The target is protein gp9 from Lysinibacillus, possibly a single domain of it: MVKPIPLHLLIHTVVYHEYDPNSPFQDFYKAPVSIEFVRMEPSNKLITNSNGESVTSKATLFVDATFSNPIPSFIEKSKIVFEGKEYYVHVIDTLYTMINTPHHWELIL

The starting binder is a nanobody, numbered sequentially along its chain: EVQLVESGGGLVQTGDSLRLSCAASGSTDGIALMAWFRQAPGKQRELVARVDDELIPLYADFAKVRFTISRDTAKQTVYLQMSSLRPEDTAVYYCAVEIDDEMYWGQGTQVTVSS

Computed backbone of the complex, before any changes:
């Protein structure tokens, strides 16, 4: 039995800009989406991204399959805006329930 | 085990107000928060508002202006005051509580807003 992230922890809203290298706009992003009831945690960890590059993580964004809304298909290089600061998605970890459905996502920013 | 009883739903017209109530009984020690969710036909259940044990509310953006959540800790009851109702607010409204990081749900009360 896998429980959702406790609701009391999901107190944040972020704005997600999906990366689109073929966008007709110069900023390479699709129209923004506000994702409500998520959790931003500060971080200062050295990680290796999907290109094999070492980056220092600035935060981890937790998105819960039960409580967070809406939940887009997350894409690396996408932009997250929180409290006027911009973050860029380096790694997307999908964590699954026991029946192979998403339980939550951790976006390493 | 906790039991949740919702009341106050019904059929109303656009622009009307409704007040939903939900009383928690049974094993009510340790309620960290009380919340209202709603589910419209064919849509995913969505959080409307929640209020913690320090009476601090948090609202979905669609609810911030027109809805007010409140909690009476002595009665272990949560309320949702809904104003300026629109047909888009038509849904089953569910009460929920969080105890020991688990959610417990009521059976829901129907709110229908006619044009």
């Amino acid at each position: 039995m896998v429980k959702p992230i406790p609701l009391h922890l999901l107190i944040h809203t972020v704005v997600y800009h999906e990366y689109d290298p073929n966008s007709p706009f110069q900023d390479f992003y699709k129209a923004p989406v506000s994702i409500e009831f998520v959790r931003m945690e500060p971080s200062n960890k050295l990680i290796t991204n999907s290109n094999g590059e070492s980056v220092t993580s600035k935060a981890t964004l937790f998105v819960d399959a039960t409580f967070s809304n809406p939940i887009p298909s997350f894409i690396e290089k996408s932009k997250i805006v929180f409290e006027g600061k911009e973050y860029y998605v380096h790694v997307i970890d999908t964590l699954y329930t026991m029946i192979n459905t998403p339980h939550h996502w951790e976006l390493i920013l | 085990e906790v039991q949740l009883v919702e009341s106050g739903g019904g059929l109303v017209q656009t622009g009307d107000s409704l007040r939903l109530s939900c009383a928690a009984s049974g094993s009510t020690d340790g309620i960290a928060l009380m919340a209202w969710f709603r589910q419209a036909p064919g849509k995913q259940r969505e959080l409307v508002a929640r209020v913690d044990d320090e009476l601090i509310p948090l609202y979905a953006d669609f609810a911030k202006v027109r809805f007010t959540i409140s909690r009476d800790t002595a009665k272990q009851t949560v309320y949702l005051q809904m104003s300026s109702l629109r047909p888009e607010d038509t849904a089953v409204y569910y009460c929920a509580v969080e105890i020991d990081d688990e959610m417990y749900w009521g059976q829901g009360t129907q709110v229908t807003v006619s044009s």

Every structure here is predicted, and every verdict on binding is computed from those modelled interfaces rather than measured.

Round 1: what does E98S do in the binder's CDR3?

Prediction: affinity falls sharply. In the parent, E98 lies against target P6 and H8, hydrogen bonding to H8 and to the backbone of L7 and H8. With serine, the complex has no reliable placement. The short side chain probably cannot reach what glutamate does.

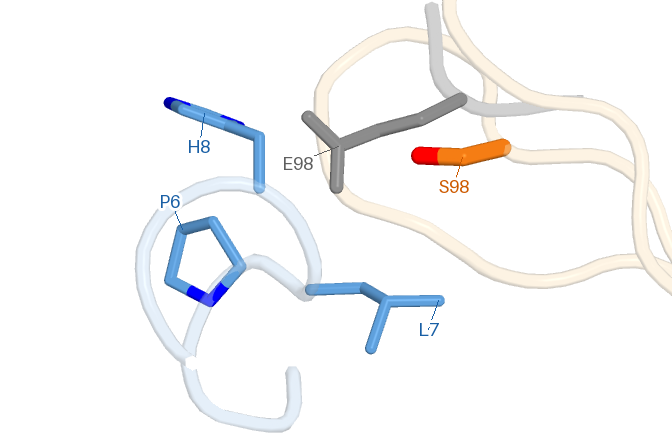
E98S beside target P6, L7 and H8, with the old side chain in gray, the new one in orange and target residues in blue. These views use one predicted model apiece and draw its polar contacts as dashes; only those that persist from model to model count as bonds in the text.

Round 2: how does L58A/E102D fare, spanning CDR2 and CDR3?

Prediction: the pair binds more weakly. L58 rests on target I11 and F37, while alanine only grazes F37. D102 keeps the salt bridge to target K3, and binder R50 gains a hydrogen bond to the target's L7 backbone. Lost hydrophobic contact at 58 is the likelier cause, though neither change is isolated.

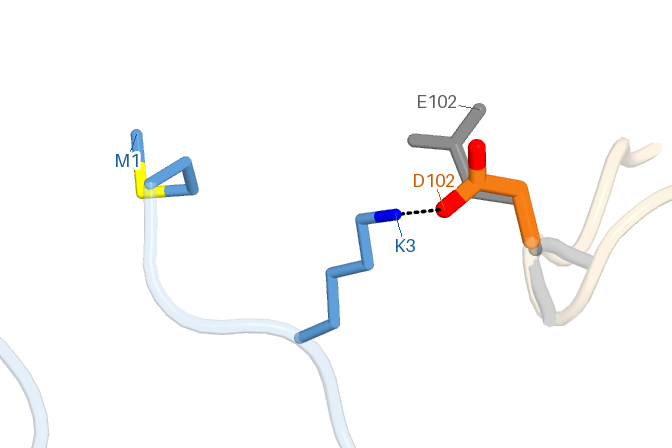
E102D with target M1 and K3.

Round 3: what about L33H/D101G, in CDR1 and CDR3?

Prediction: this is expected to hurt badly. The parent's L33 meets target L7 and H8, and its D101 meets P6, but the variant finds no dependable binding position. A polar ring in place of leucine or a looser CDR3 could be responsible.

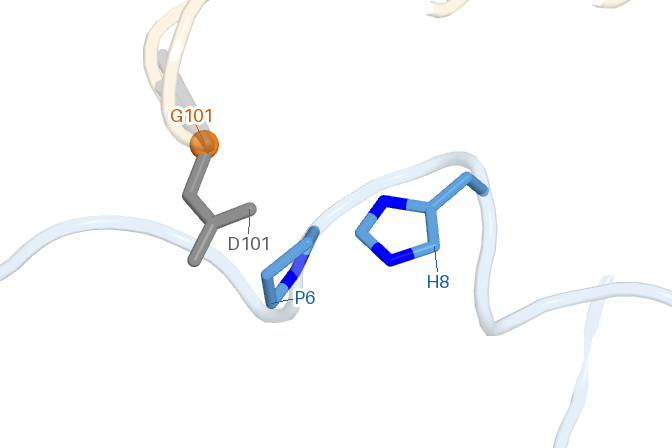
D101G near target P6 and H8, with the variant laid onto the parent's pose.

Round 4: what happens with E102L?

Prediction: affinity holds about level. Leucine gives up the salt bridge to target K3 but still lies against that lysine, suggesting the charge pair contributes little here. The parent stays.

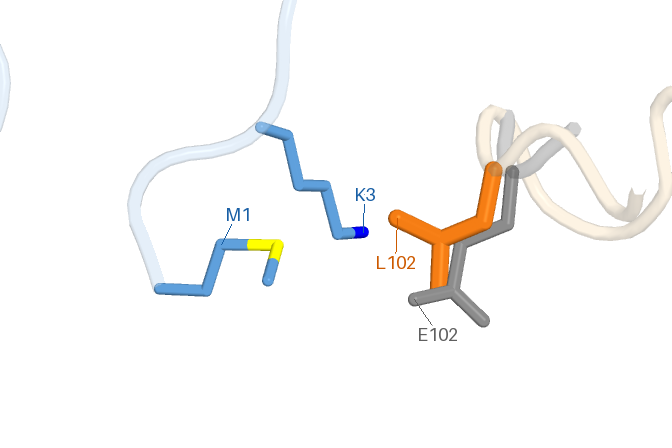
E102L with target M1 and K3.

Round 5: how does L33K/E98S compare with the parent?

Prediction: it binds far more weakly, and its position on the target is uncertain. Lysine brings a charge to a site that faces the greasy target L7. However, E98S is very damaging alone, so this says little about position 33.

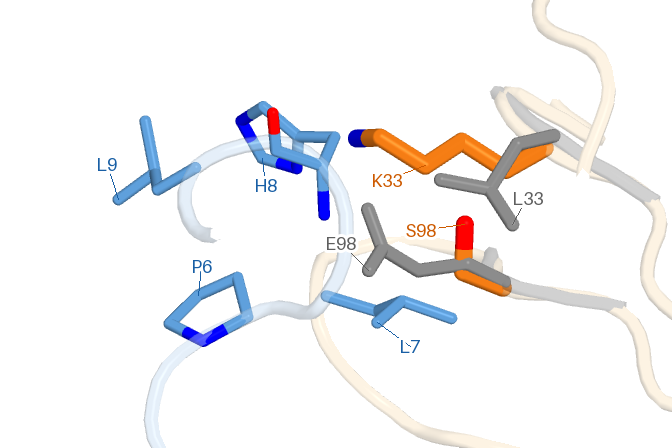
E98S/L33K near target P6, L7, H8 and L9, with the variant laid onto the parent's pose.

Round 6: what does D101N do?

Prediction: binding is essentially unchanged. Asparagine is a neutral counterpart of aspartate and touches target P6 just as the parent does. The charge seems dispensable in this pose, and the change is not kept.

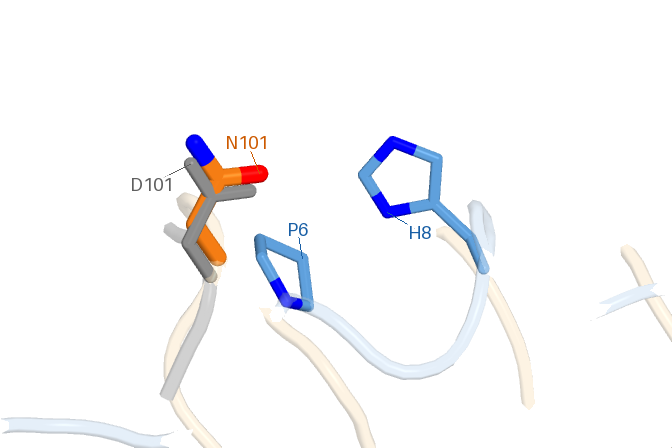
D101N with target P6 and H8.

Round 7: what comes of L58P/E98I?

Prediction: affinity drops steeply, and no convincing complex forms. Isoleucine cannot make E98's side-chain hydrogen bonds around target L7 and H8. Proline removes the leucine covering target I11 and F37 and constrains the CDR2 backbone. Either could account for the loss.

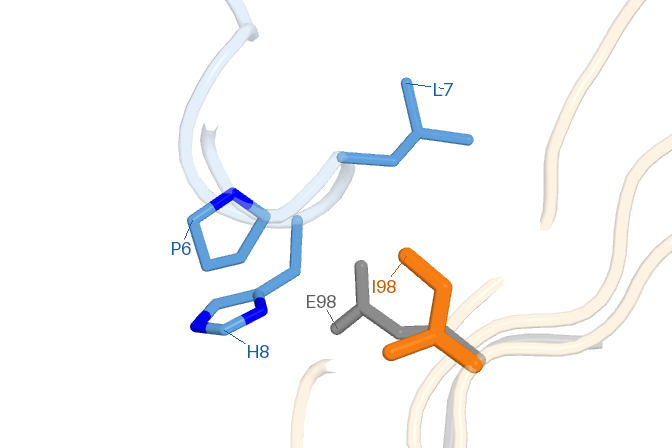
E98I near target P6, L7 and H8, with the variant laid onto the parent's pose.

Round 8: how does the binder respond to E102W?

Prediction: affinity stays much the same. Tryptophan loses the salt bridge, remains against target K3 and also reaches M1. Position 102 appears tolerant of both size and charge in this pose, and the parent carries on.

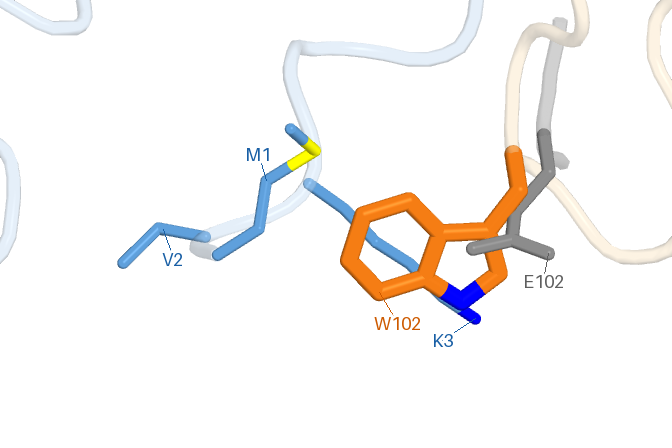
E102W with target M1, V2 and K3.

Round 9: what about E98L/D101Y, both in CDR3?

Prediction: the variant binds much more weakly. The parent's contacts with target P6, L7 and H8 give way to an unresolved pose. Every variant lacking E98 so far has done this, which points to its missing hydrogen bonds, though the tyrosine may contribute.

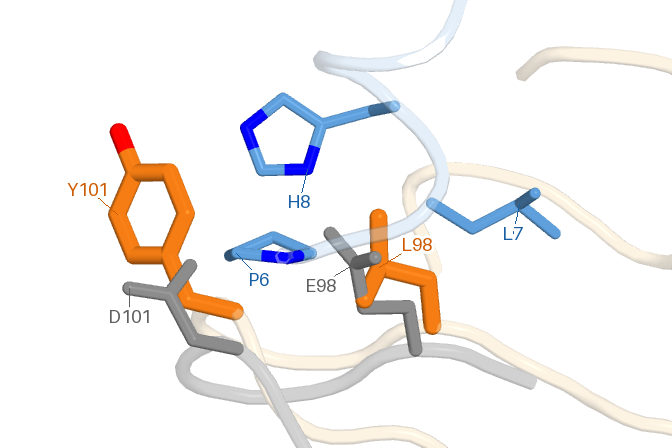
E98L/D101Y with target P6, L7 and H8.

Round 10: what does R50A do in CDR2?

Prediction: affinity rises, and this becomes the parent. Arginine only brushes target H8 and I11, and alanine only brushes L7, but the whole binder shifts. Binder L33 trades target H8 for F67, the binder's framework F37 gains target T66, and its Q44 hydrogen bonds to the backbone of target I71. Meanwhile, L58 leaves target I11, and E98 loses its bond to the L7 backbone. Removing a long side chain plausibly lets the binder settle against the target's loop around F67.

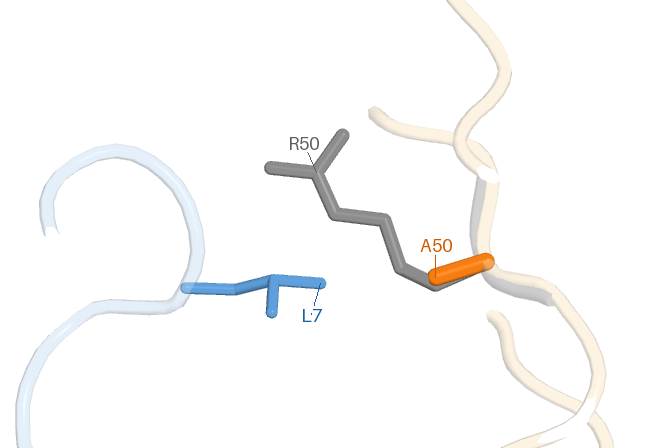
R50A near target L7, with the old binder laid onto the new pose.

Round 11: what happens with E102G?

Prediction: the binder holds on more tightly, so the glycine is carried forward. In the shifted pose, E102 touches target M1 and hydrogen bonds to its backbone, whereas glycine merely skims K3. Binder D101 loses its salt bridge to target K3, E98 moves against that lysine, and binder W105 reaches target T66. Glycine's flexibility may let CDR3 rearrange more favorably.

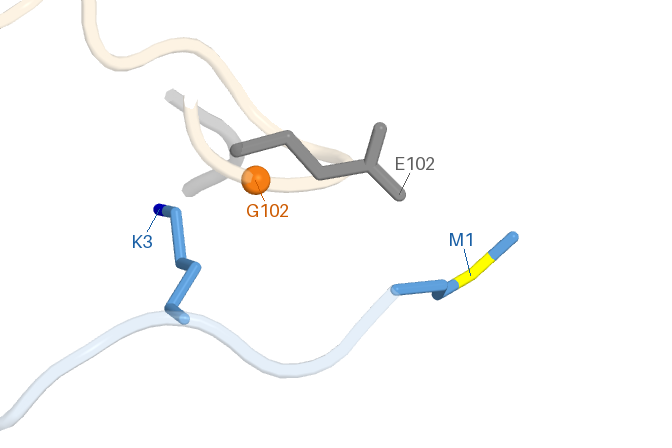
E102G with target M1 and K3.

Round 12: how does A50W fare?

Prediction: affinity falls a long way. Tryptophan makes fuller contact than alanine, covering target L7 and I11, but the pose moves again. Binder L33 returns to target H8, and E98 to P6 and the L7 backbone. The contacts gained in round 10 with target T66, F67 and I71 disappear. Bulk at 50, whether arginine or tryptophan, seems to block the preferred fit.

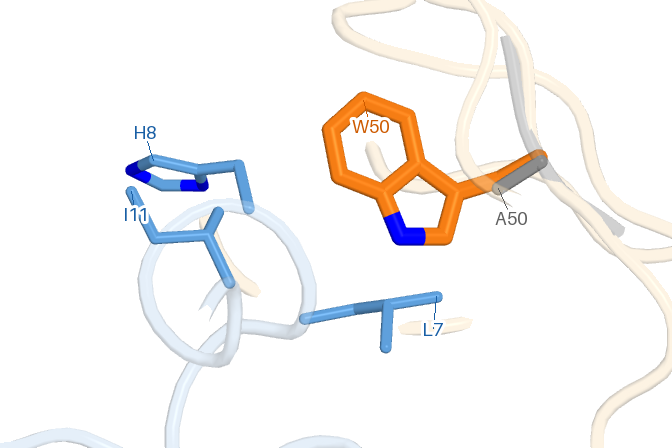
A50W near target L7, H8 and I11, with the old binder laid onto the new pose.

Round 13: what does L58G do?

Prediction: it is expected to hurt a great deal. The parent's leucine nestles against target L7 and F37, and glycine makes no lasting contact. This isolated change supports the suspicion from round 2 that position 58 needs a substantial side chain to cover the hydrophobic surface.

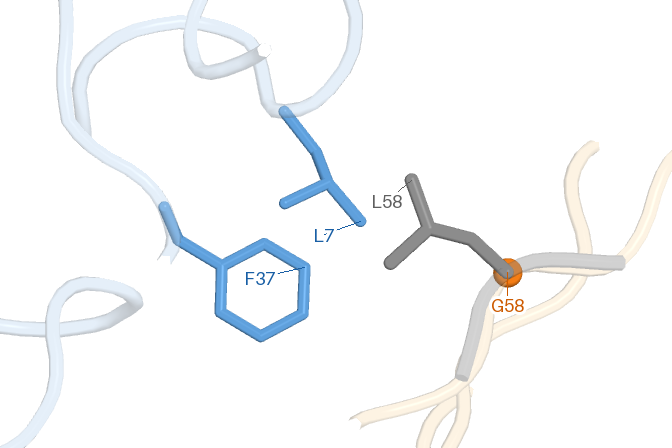
L58G with target L7 and F37.

Round 14: what about D29S, in CDR1?

Prediction: there is no real difference in affinity. Neither aspartate nor serine keeps in touch with the target, which likely explains the indifference. The parent is retained.

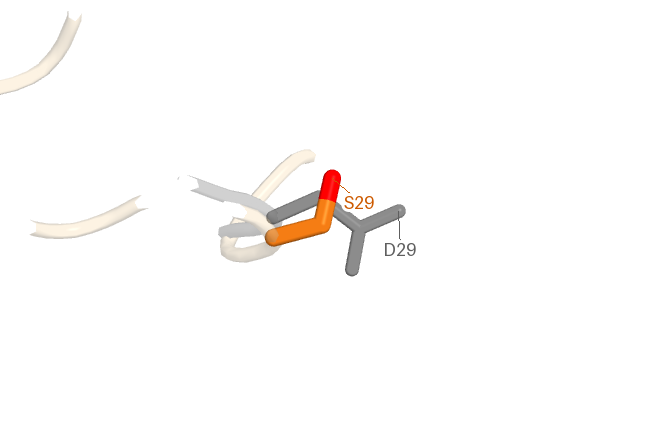
D29S, with no target residue close enough to draw.

Round 15: what comes of E98Y?

Prediction: binding is far weaker. Tyrosine keeps glutamate's contact with target K3 and adds P4, and binder D100 gains a backbone hydrogen bond to K3, while W105 loses target T66. Those contacts alone do not explain so large a drop. One inference is that a neutral ring cannot replace a negative charge beside the lysine.

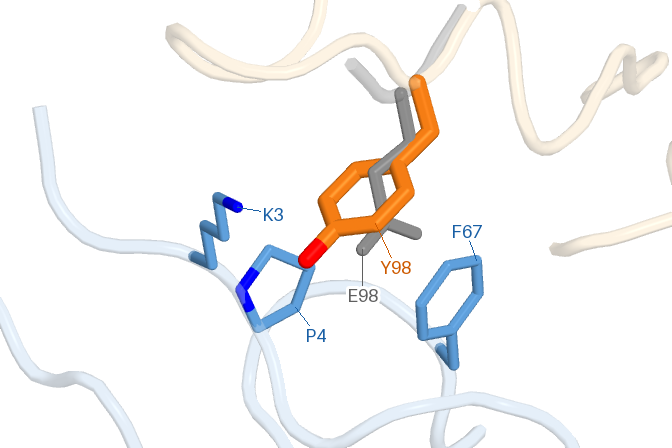
E98Y with target K3, P4 and F67.

Round 16: how does D100Y/G102T fare in CDR3?

Prediction: affinity falls. Tyrosine at 100 only skims target K3, as aspartate does, and threonine at 102 has no consistent target contact. E98 also slips away from K3. Losing glycine may undo the loop arrangement from round 11, but the two changes cannot be separated.

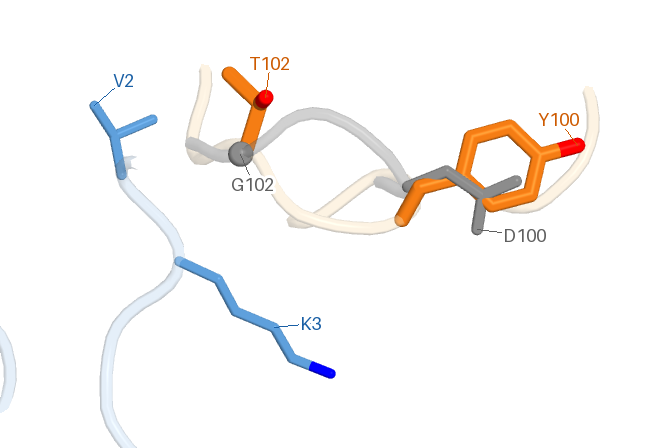
G102T/D100Y with target V2 and K3.

Round 17: what does L58Y/I99L do?

Prediction: the pair is expected to help, and both changes are kept. Tyrosine at 58 holds on to target L7 and trades F37 for H8, where its ring offers a broad surface to the histidine. Position 99 only grazes target K3 before and after, and binder W105 loses target T66. The tyrosine is the more visible change at the interface, but neither is tested alone.

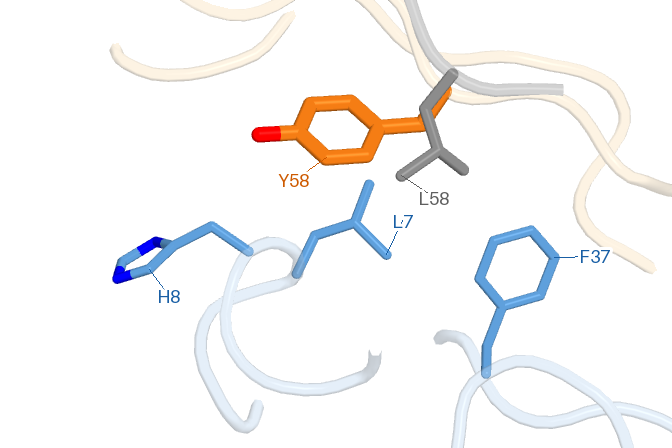
L58Y with target L7, H8 and F37.

The best design overall is R50A/L58Y/I99L/E102G, predicted to bind far more tightly than the start and with a confidently modelled interface: EVQLVESGGGLVQTGDSLRLSCAASGSTDGIALMAWFRQAPGKQRELVAAVDDELIPYYADFAKVRFTISRDTAKQTVYLQMSSLRPEDTAVYYCAVELDDGMYWGQGTQVTVSS

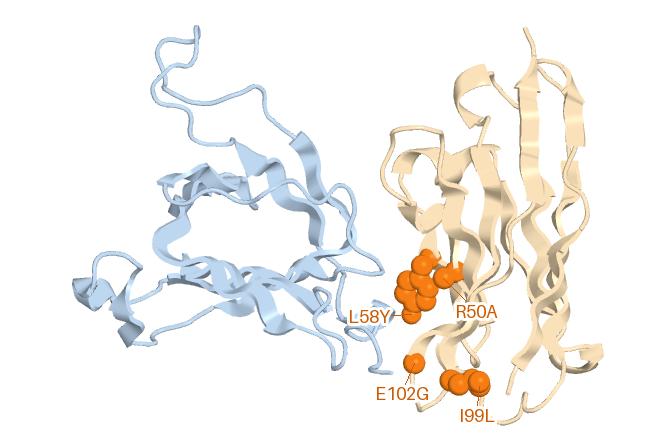
The final complex, with the target in pale blue, the binder in pale orange and side chains that differ from the start as orange spheres.

For this target, the predictions favor hydrophobic cover over L7, F37 and F67. Binder L33 spans target L7 and F67, L47 spans L7 and F37, and A60 sits against F37. The binder's own F37 and M103 cover target T66 and F67, with M103 also reaching P4 and Y104 meeting M1. Polar framework contacts complete the interface: binder Q44 hydrogen bonds to the backbone of target I71, E46 to N69, and the backbone of D61 to E36, despite their like charges. Most of these positions are never varied, so their importance is inferred from the structure.

Among the tested positions, the predictions favor glutamate at 98, which ends in a salt bridge with target K3, and a large hydrophobic or aromatic side chain at 58. They also favor a small residue at 50 and, in the resulting pose, glycine at 102. They argue against replacing E98, shrinking 58 or putting bulk at 50, even when the larger residue makes more contact of its own.